The target was a LysR substrate-binding domain-containing protein.

Target sequence: MTDPQVSPAFRLAYVPGATPAKWVRIWNERFPVVPLTLHAVPAAEACDVLRAGRADAGLVRLPVDRTYFSAIPLYTETTVVVVPKDHVITAADEVTVADLADEVLFHPLDDVFAWDRPPGEPAFERPATTEDAVELVAAGVGLLVVPQSLARLHHRRDLTYRPVADAPQSAVALAWPEEATTDLVEDFIGIVRGRTVNSSRGRKTTEPEPPKAKAGARRKPAAGKAAARNPRGGSDASKGAKRRKPRRRG

Starting nanobody (VHH), numbered sequentially along the chain: QVQLVETGGGLVQAGGSLRLSCVASGGTSNIRSYGWFRQAPGKERDFVAGIMLKAGSIYYQDSVKGRFTISRDNAKNTVYLQMNSLKPEDTAVYYCKATYRVPSVPLGMSSVWGRGTLVTVSS

The two are predicted to dock like this:
């Protein structure tokens, strides 16, 4: 009877519209003996998944409870209005929130925006999900304002979208429970901050550099703590060694 | 129940002008926007110009900017399309569209089309 296999794994949750592929490729190059597993989770459940320890870190939309979670903002997204292809707004390259004053705008229960005064005309009922709201837009009964990644995720042949220049933007962050900042979490933090493998963090428990010392052919200098320094702290990079690139899905 | 009637189509020489009118009736206080669309033979219906009543925003398809002007007379519930410097490629059936708020349990929008008016621009 063989011993059970014991190997560390890094479990990364991600919400709809987030695209972890770039960082996953860098992880696999740098830590080939530590598997990274992806866990797609609904946005409303992402923080609970992290609290329950069902993932080690997550790509989530801000805000999060910063008394419990550490978070690193990664990027913001263009906010767009989803419209039928025959909508008059499609004549413009972009619109403002004020341009939407005549529209019924849906605010699904999983909406990522907190409006002080919602634009447009309210609907009686909020759709349960962004996907349901997209179906209502396709039926011609209103419009939907979302981050561009969600407009792409719920793409339909009969719909298009336009930027809303003055709308709030959604931000995607790496989040994890602060009290569970493991060595593997720190390794992934280094990847998202652009650190190299022989930064001052060199605290990986397994030590097999042979597979690749360089996966990031592209080089980055070691960076300061507030900017890109490592370890505190903070860590980085060997000078001159170098390495790997993000690849965003298209 | 909003209804739309277009008038003002006809035959005109290239370089000429026409003014289309669209008169709305029935429930006009719920109207939120008007648009003009056109359909050339064998082609899909294409946006021409639109006006948003509350925002005041006006939109034009690139091919008509500077030549066509959309306007409205609120007292008459009428929207106009002034078409100047007409070209043979402007030949189409022109349709008026209105969008309006539906007073129902889920408040939403609907739209209605006029029956269209033919514009023919000869060389």
């Amino acid at each position: 009877m063989t011993d059970p296999q014991v190997s560390p794994a890094f479990r990364l949750a991600y919400v709809p519209g987030a695209t972890p592929a770039k960082w996953v490729r860098i992880w696999n190059e740098r830590f080939p003996v530590v598997p990274l597993t992806l866990h797609a989770v609904p946005a409303a459940e992402a923080c609970d998944v992290l609290r329950a320890g069902r993932a080690d870190a997550g790509l989530v939309r801000l805000p999060v409870d910063r008394t419990y979670f550490s978070a690193i903002p990664l990027y913001t997204e263009t906010t767009v209005v989803v419209v039928p292809k025959d909508h008059v707004i499609t004549a413009a390259d972009e619109v403002t929130v004020a341009d939407l004053a005549d529209e019924v705008l849906f605010h699904p229960l999983d909406d990522v925006f907190a409006w002080d005064r919602p634009p447009g005309e309210p609907a009686f009922e909020r759709p349960a999900t962004t996907e349901d709201a997209v179906e209502l837009v396709a039926a011609g009964v209103g419009l939907l304002v979302v981050p561009q990644s969600l407009a792409r995720l719920h793409h339909r042949r009969d719909l298009t979208y336009r930027p809303v220049a003055d709308a709030p933007q959604s931000a995607v962050a790496l989040a994890w429970p602060e009290e569970a900042t493991t060595d593997l979490v720190e390794d992934f933090i280094g990847i998202v901050r652009g650190r190299t493998v022989n930064s001052s963090r060199g605290r990986k428990t397994t030590e097999p550099e042979p597979p690749k010392a360089k996966a990031g052919a592209r080089r980055k200098p070691a960076a300061g703590k507030a900017a890109a320094r490592n370890p505190r702290g903070g860590s980085d990079a060997s000078k001159g060694a170098k390495r790997r690139k993000p690849r965003r899905r298209g | 129940q909003v209804q739309l009637v277009e008038t003002g189509g006809g035959l005109v020489q290239a370089g000429g002008s026409l003014r289309l009118s669209c008169v709305a009736s029935g429930g006009t206080s719920n109207i939120r926007s008007y648009g003009w669309f056109r359909q050339a033979p064998g082609k899909e219906r294409d946006f021409v110009a639109g006006i948003m009543l509350k925002a005041g925003s006006i939109y034009y398809q690139d091919s008509v900017k500077g030549r066509f002007t959309i306007s409205r007379d609120n007292a008459k519930n009428t929207v106009y399309l002034q078409m100047n410097s007409l070209k043979p490629e402007d030949t189409a059936v022109y349709y008026c569209k209105a969008t309006y708020r539906v007073p129902s349990v889920p408040l939403g929008m609907s739209s209605v089309w006029g029956r269209g008016t033919l514009v023919t621009v000869s060389s």

All structures and binding effects described here are computational predictions; none was measured in a laboratory.

## Variant 1: P106K

P106K was predicted to improve on the starting design and became the parent. Pro106, in the binder's CDR3, had only grazed target Phe124. Lysine packed against target Glu125 and formed a salt bridge with it. A long, positively charged side chain presumably suited this acidic loop, enough to outweigh the loss of packing between binder Met52 and target Val88.

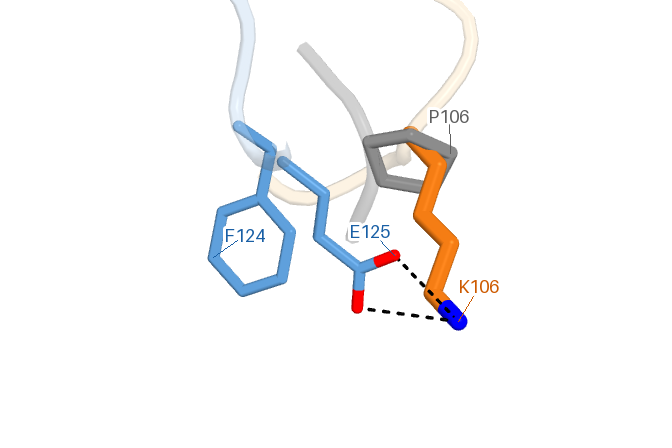
P106K near target Phe124 and Glu125, with the old side chain in gray, the new one in orange and target residues in blue. These views use one predicted model apiece and draw its polar contacts as dashes; the description keeps to bonds found in a majority of the models.

## Variant 2: R32K/L53V/S57A/R101K

R32K/L53V/S57A/R101K was a large downgrade to predicted binding, with no reliable placement on the target. In the parent, binder Arg32 (CDR1) and Arg101 (CDR3) formed salt bridges with target Glu121. In CDR2, Ser57 hydrogen-bonded to target Asp99, while Leu53 only brushed target Asp102. Lysine keeps arginine's charge but has less reach and fewer hydrogen-bond donors, and alanine lacks serine's hydroxyl. Several polar contacts may have weakened together, but no single substitution could be blamed.

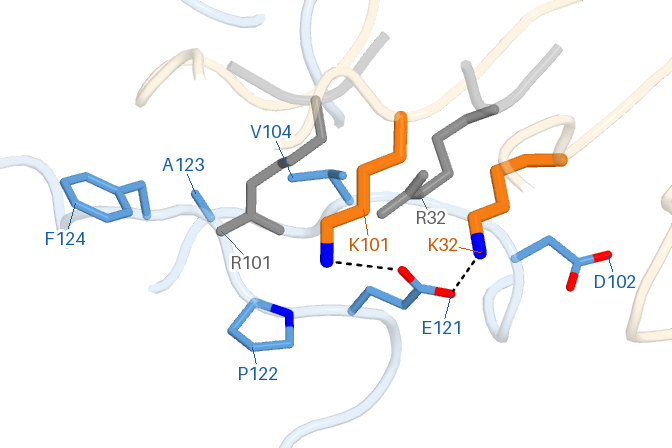
R101K and R32K, with target Asp102, Val104, Glu121 and Pro122.

## Variant 3: M52G

M52G likely disfavored complex formation, and the parent was kept. Met52 in CDR2 had packed against target Asp102, which glycine hardly reached. Binder Tyr59 gained packing on target Ile89, but in this setting that apparently did not make up for the missing side chain.

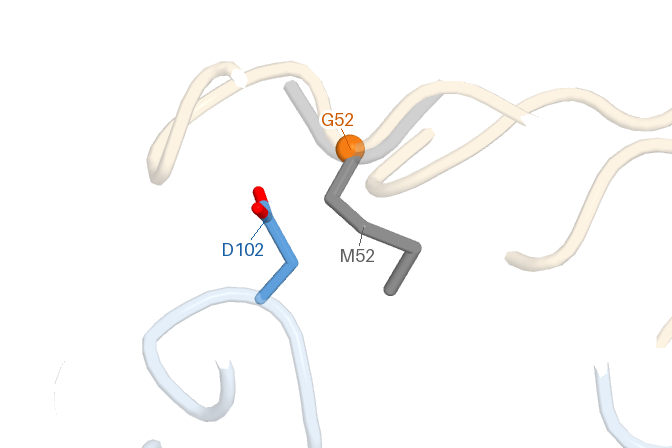
M52G beside target Asp102, with the old binder laid onto the new pose.

## Variant 4: K54R

The K54R variant was predicted to bind about as well as the parent and was not adopted. Lys54 in CDR2 packed on target Ala101 and hydrogen-bonded through its backbone to target Asp102. Arginine kept these contacts and added packing on Asp102 and a salt bridge to target Glu121. The new bridge may have been worth little because binder Arg32 and Arg101 already paired with that carboxylate.

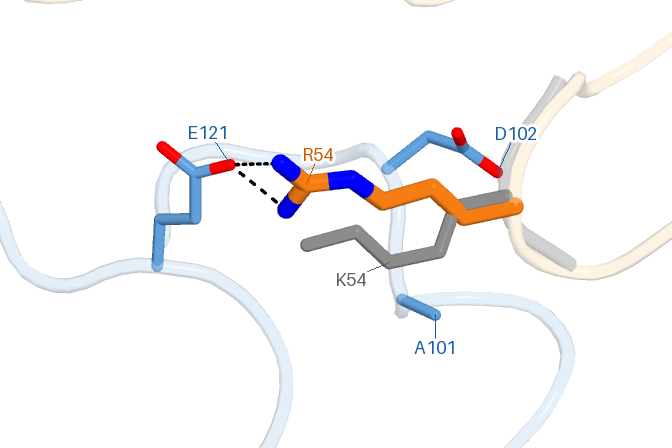
K54R, with target Ala101, Asp102 and Glu121.

## Variant 5: L53K/Y59F

With L53K/Y59F, predicted binding went down, so the parent stayed. Lysine at binder position 53 made no more than the glancing contact with target Asp102 that leucine had. Tyr59 in CDR2 had rested on target Val88 and Ala92, whereas phenylalanine held only Ala92. Binder Met52 also traded its packing on Asp102 for Val88. Poorer coverage by the ring at position 59 could have contributed, though neither substitution was tested alone.

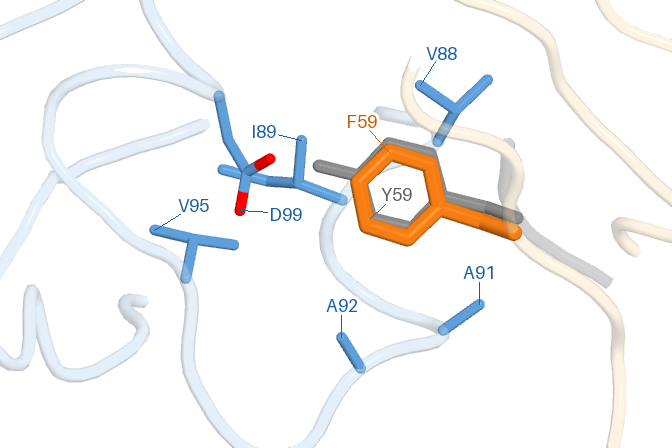
Y59F, with target Val88, Ile89, Ala91 and Ala92.

## Variant 6: K54R/G108S

For K54R/G108S, computed affinity declined relative to the parent, which was retained. Binder Arg54 made the same contacts as in variant 4. In CDR3, Gly108 had lightly touched target Val104 and Val141, and serine packed on Val104 alone. Since K54R by itself was neutral, G108S was the likely cause. The contacts did not explain the decline, as binder Met52 and Arg101 even gained packing. The loop may need a backbone conformation that glycine adopts more easily.

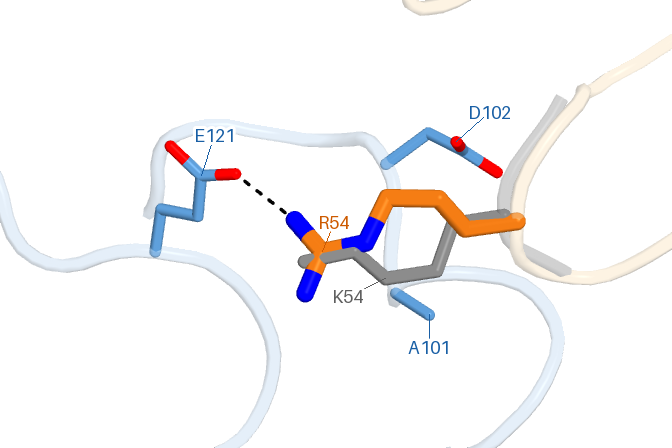
K54R in the K54R/G108S variant, with target Ala101, Asp102 and Glu121.

## Variant 7: R101Y

R101Y brought essentially no predicted change from the parent and was not carried forward. Binder Arg101 packed on target Val104, formed a salt bridge with Glu121 and hydrogen-bonded to the backbone of Pro122. Tyrosine preserved the packing and the hydrogen bond, and lay against Glu121 without the charge pairing. This suggested that bulk and a far-reaching hydrogen-bond donor could stand in for positive charge here.

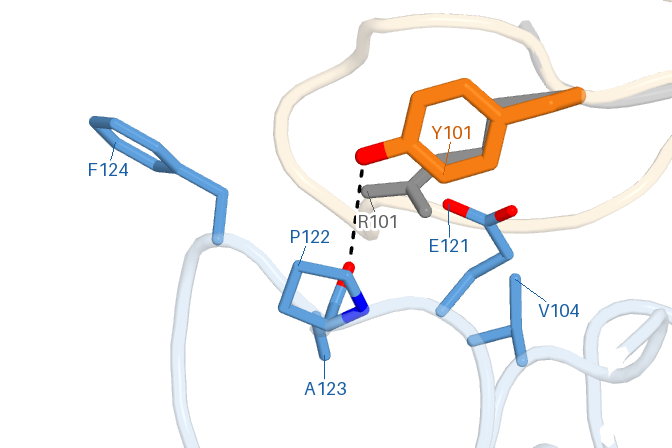
R101Y, with target Val104, Glu121 and Pro122.

## Variant 8: K54R/V105R/K106Y/L107G

K54R/V105R/K106Y/L107G was an upgrade to predicted binding and became the new parent. Binder Arg54 again reached target Glu121, and CDR3 rearranged its contacts. Val105 had only skimmed target Phe124, but arginine there took over the salt bridge to Glu125 from Lys106. The binder's new Tyr106 packed against target Phe106, Ala123, Glu125, Pro127 and Leu136, and made a main-chain hydrogen bond with the backbone of Phe124. Gly107 gave up leucine's packing on target Val141, while binder Arg101 gained packing on Phe124.

The gain plausibly came from placing an aromatic ring on a largely hydrophobic patch while keeping Glu125 paired, although the three CDR3 substitutions were not separated.

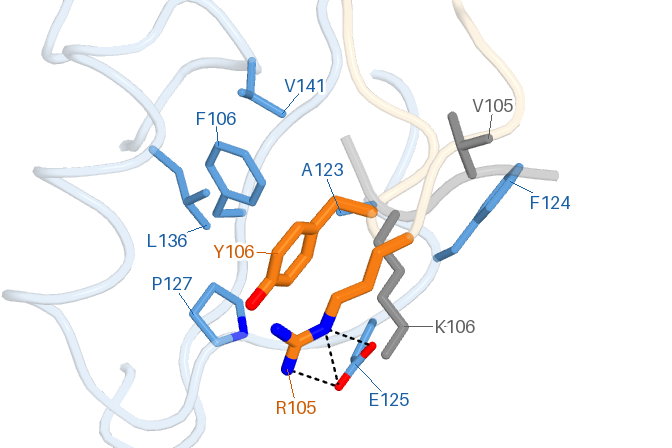
K106Y and V105R, with target Phe106, Ala123, Phe124, Glu125, Pro127 and Leu136.

## Variant 9: R101E/P103G/R105K/G108S

R101E/P103G/R105K/G108S was predicted to disfavor complex formation strongly; it gave no dependable pose and was dropped. Glutamate at binder position 101 put a negative charge where arginine had paired with target Glu121, making repulsion a reasonable suspect. However, the variant also shortened the partner of target Glu125 and repeated G108S. Binder Pro103 had no steady target contact, but replacing it may have loosened CDR3.

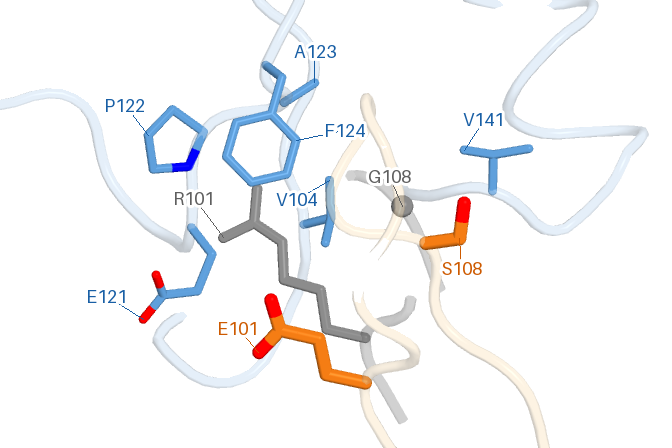
R101E and G108S, with target Val104, Glu121, Pro122 and Val141.

## Variant 10: P103A/R105L/G107V/G108Q

The P103A/R105L/G107V/G108Q variant bound far worse than the parent in the model and was set aside. Binder Leu105 lost the salt bridge to target Glu125, and position 103 still had no steady contact. Valine and glutamine made only faint contacts in place of the glycines. Elsewhere, binder Arg101 lost its packing on target Val104 and its hydrogen bond to Pro122, and Leu53 lost a backbone hydrogen bond to target Asp102. Losses at these unchanged residues suggested that the altered CDR3 had disturbed how the binder sat.

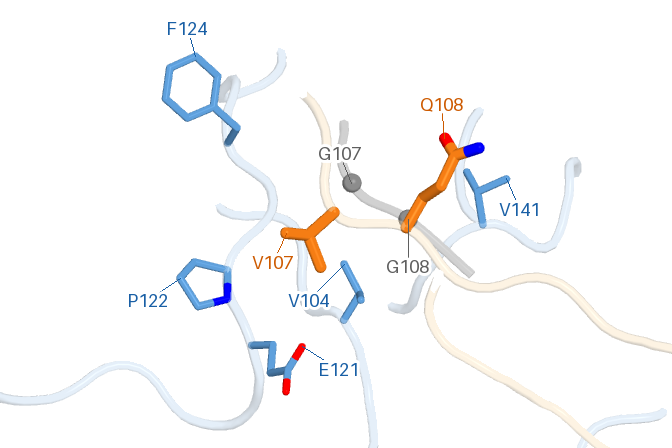
G108Q and G107V, with target Val104, Glu121, Phe124 and Val141.

## Variant 11: L53G/R54Y/G108S/M109K

With L53G/R54Y/G108S/M109K, predicted binding fell sharply, no convincing complex emerged, and the parent was kept. Binder Leu53 and Arg54 had both hydrogen-bonded through their backbones to target Asp102, and tyrosine could not reproduce the salt bridge from Arg54 to Glu121. Binder Met109 had packed on target Val104 and paired backbone to backbone with Val141, a nonpolar setting that probably suits lysine poorly. With G108S also present, the cause could not be narrowed down.

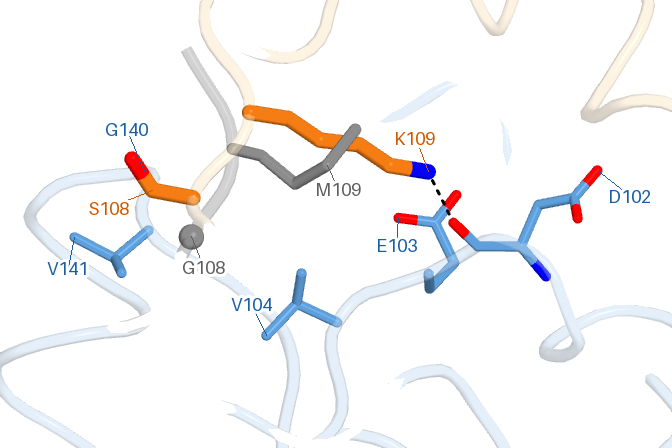
M109K and G108S, with target Val104, Gly140 and Val141.

## Variant 12: R101K/Y106R

For R101K/Y106R, computed affinity was lower than the parent's, and neither substitution was kept. Binder Lys101 retained the salt bridge to target Glu121 but lost the hydrogen bond to Pro122 and the packing on Phe124. Arginine at binder position 106 lost all of tyrosine's packing and its backbone hydrogen bond, and merely grazed Phe124. Neighboring Arg105 also stopped packing on target Glu125. Positive charge alone apparently could not replace the parent's fit.

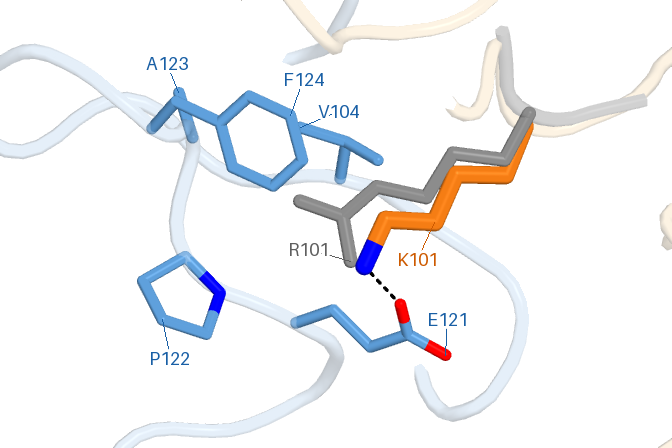
R101K, with target Val104, Glu121, Pro122 and Phe124.

## Variant 13: A55P/S104V/Y106F/G107W

A55P/S104V/Y106F/G107W was a large predicted regression, with no credible binding pose, so the parent stood. Binder Ala55 had packed on target Asp99 and made a backbone hydrogen bond to Asp102; proline has no amide hydrogen to donate. In CDR3, Ser104 and Gly107 had only lightly touched the target, and bulkier replacements may have crowded the loop near target Phe124. Whether the hydroxyl of binder Tyr106 mattered could not be judged amid these changes.

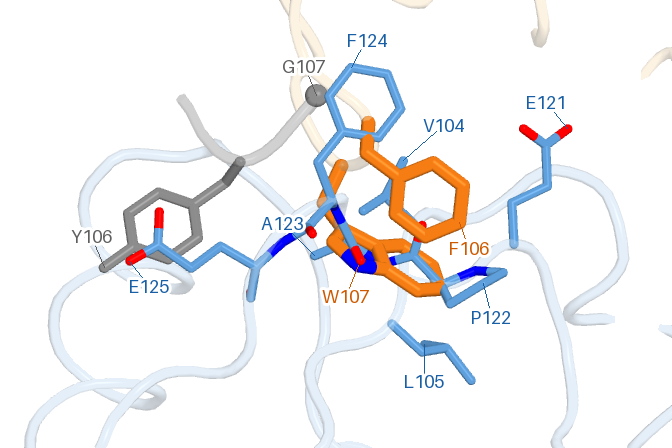
Y106F and G107W near target Val104, Ala123, Phe124 and Glu125, with the variant laid onto the parent's pose.

## Variant 14: A55S/S57R

A55S/S57R was roughly neutral for predicted binding and was not adopted. Binder Ser55 kept alanine's contacts and added a side-chain hydrogen bond to target Asp102. Arg57 replaced serine's hydrogen bond to target Asp99 with packing and a salt bridge. The chemistry looked complementary, and the contacts did not explain the lack of gain, though the cost of stripping water from polar groups may have offset it.

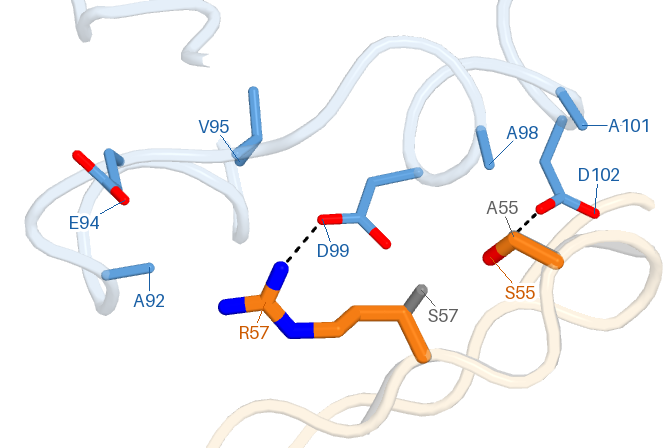
A55S and S57R, with target Glu94, Asp99 and Asp102.

## Variant 15: M52G/S57R

M52G/S57R likely favored complex formation and replaced the parent. Binder Gly52 again gave up methionine's packing on target Asp102. Arg57 packed and formed a salt bridge with target Asp99 as in variant 14, but now also hydrogen-bonded to the backbone of Glu94. Binder Arg32 gained packing on target Glu121. M52G alone had lowered predicted binding on an earlier parent, and S57R had been neutral beside A55S, so the benefit seemed to depend on context. Removing methionine may have left room for arginine to settle better.

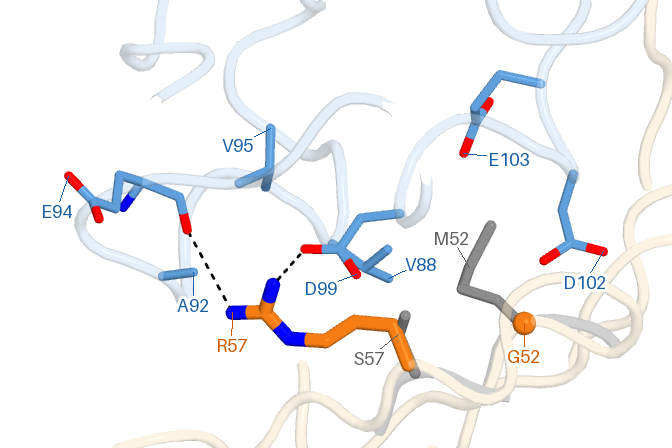
S57R and M52G, with target Glu94, Asp99 and Asp102.

## The final design and what the predictions favored

Variant 15 was the best design overall. It carried M52G/K54R/S57R/V105R/P106Y/L107G relative to the start and was predicted to bind far better, with a confidently modelled interface.

Final sequence: QVQLVETGGGLVQAGGSLRLSCVASGGTSNIRSYGWFRQAPGKERDFVAGIGLRAGRIYYQDSVKGRFTISRDNAKNTVYLQMNSLKPEDTAVYYCKATYRVPSRYGGMSSVWGRGTLVTVSS

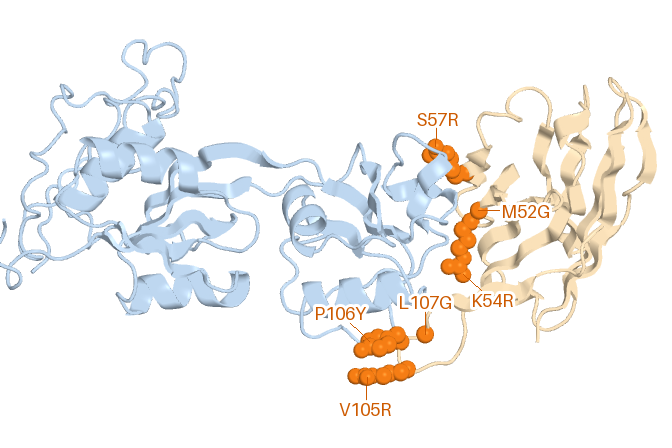
The whole final complex, with the target in pale blue, the binder in pale orange and side chains that differ from the start as orange spheres.

The predictions favored long, positively charged side chains facing the target's acidic residues. Binder Arg57 paired with target Asp99, Arg105 with Glu125, and Arg32, Arg54 and Arg101 with Glu121. Extra salt bridges did not always help: lysine served equally well at position 54, as did tyrosine at 101, each on an earlier parent. Target Asp102 was held by backbone hydrogen bonds from binder residues 53 to 55.

Aromatic and nonpolar side chains carried the rest. Binder Tyr106 covered the patch around target Phe106, Pro127 and Leu136. Framework Phe47 and CDR2 Tyr59 covered the helical stretch at target Val88, Ile89 and Ala91, along with adjacent Ala92. Binder Met109 lay on target Val104 and paired with the backbone of Val141.

The predictions argued for keeping glycine at binder position 108, and for glycine at 52 only alongside Arg57. On weaker evidence from combined substitutions, they argued against negative charge at 101, proline at 55, added bulk on Gly107, lysine at 109, and giving up either the tyrosine at 106 or the salt bridge to target Glu125.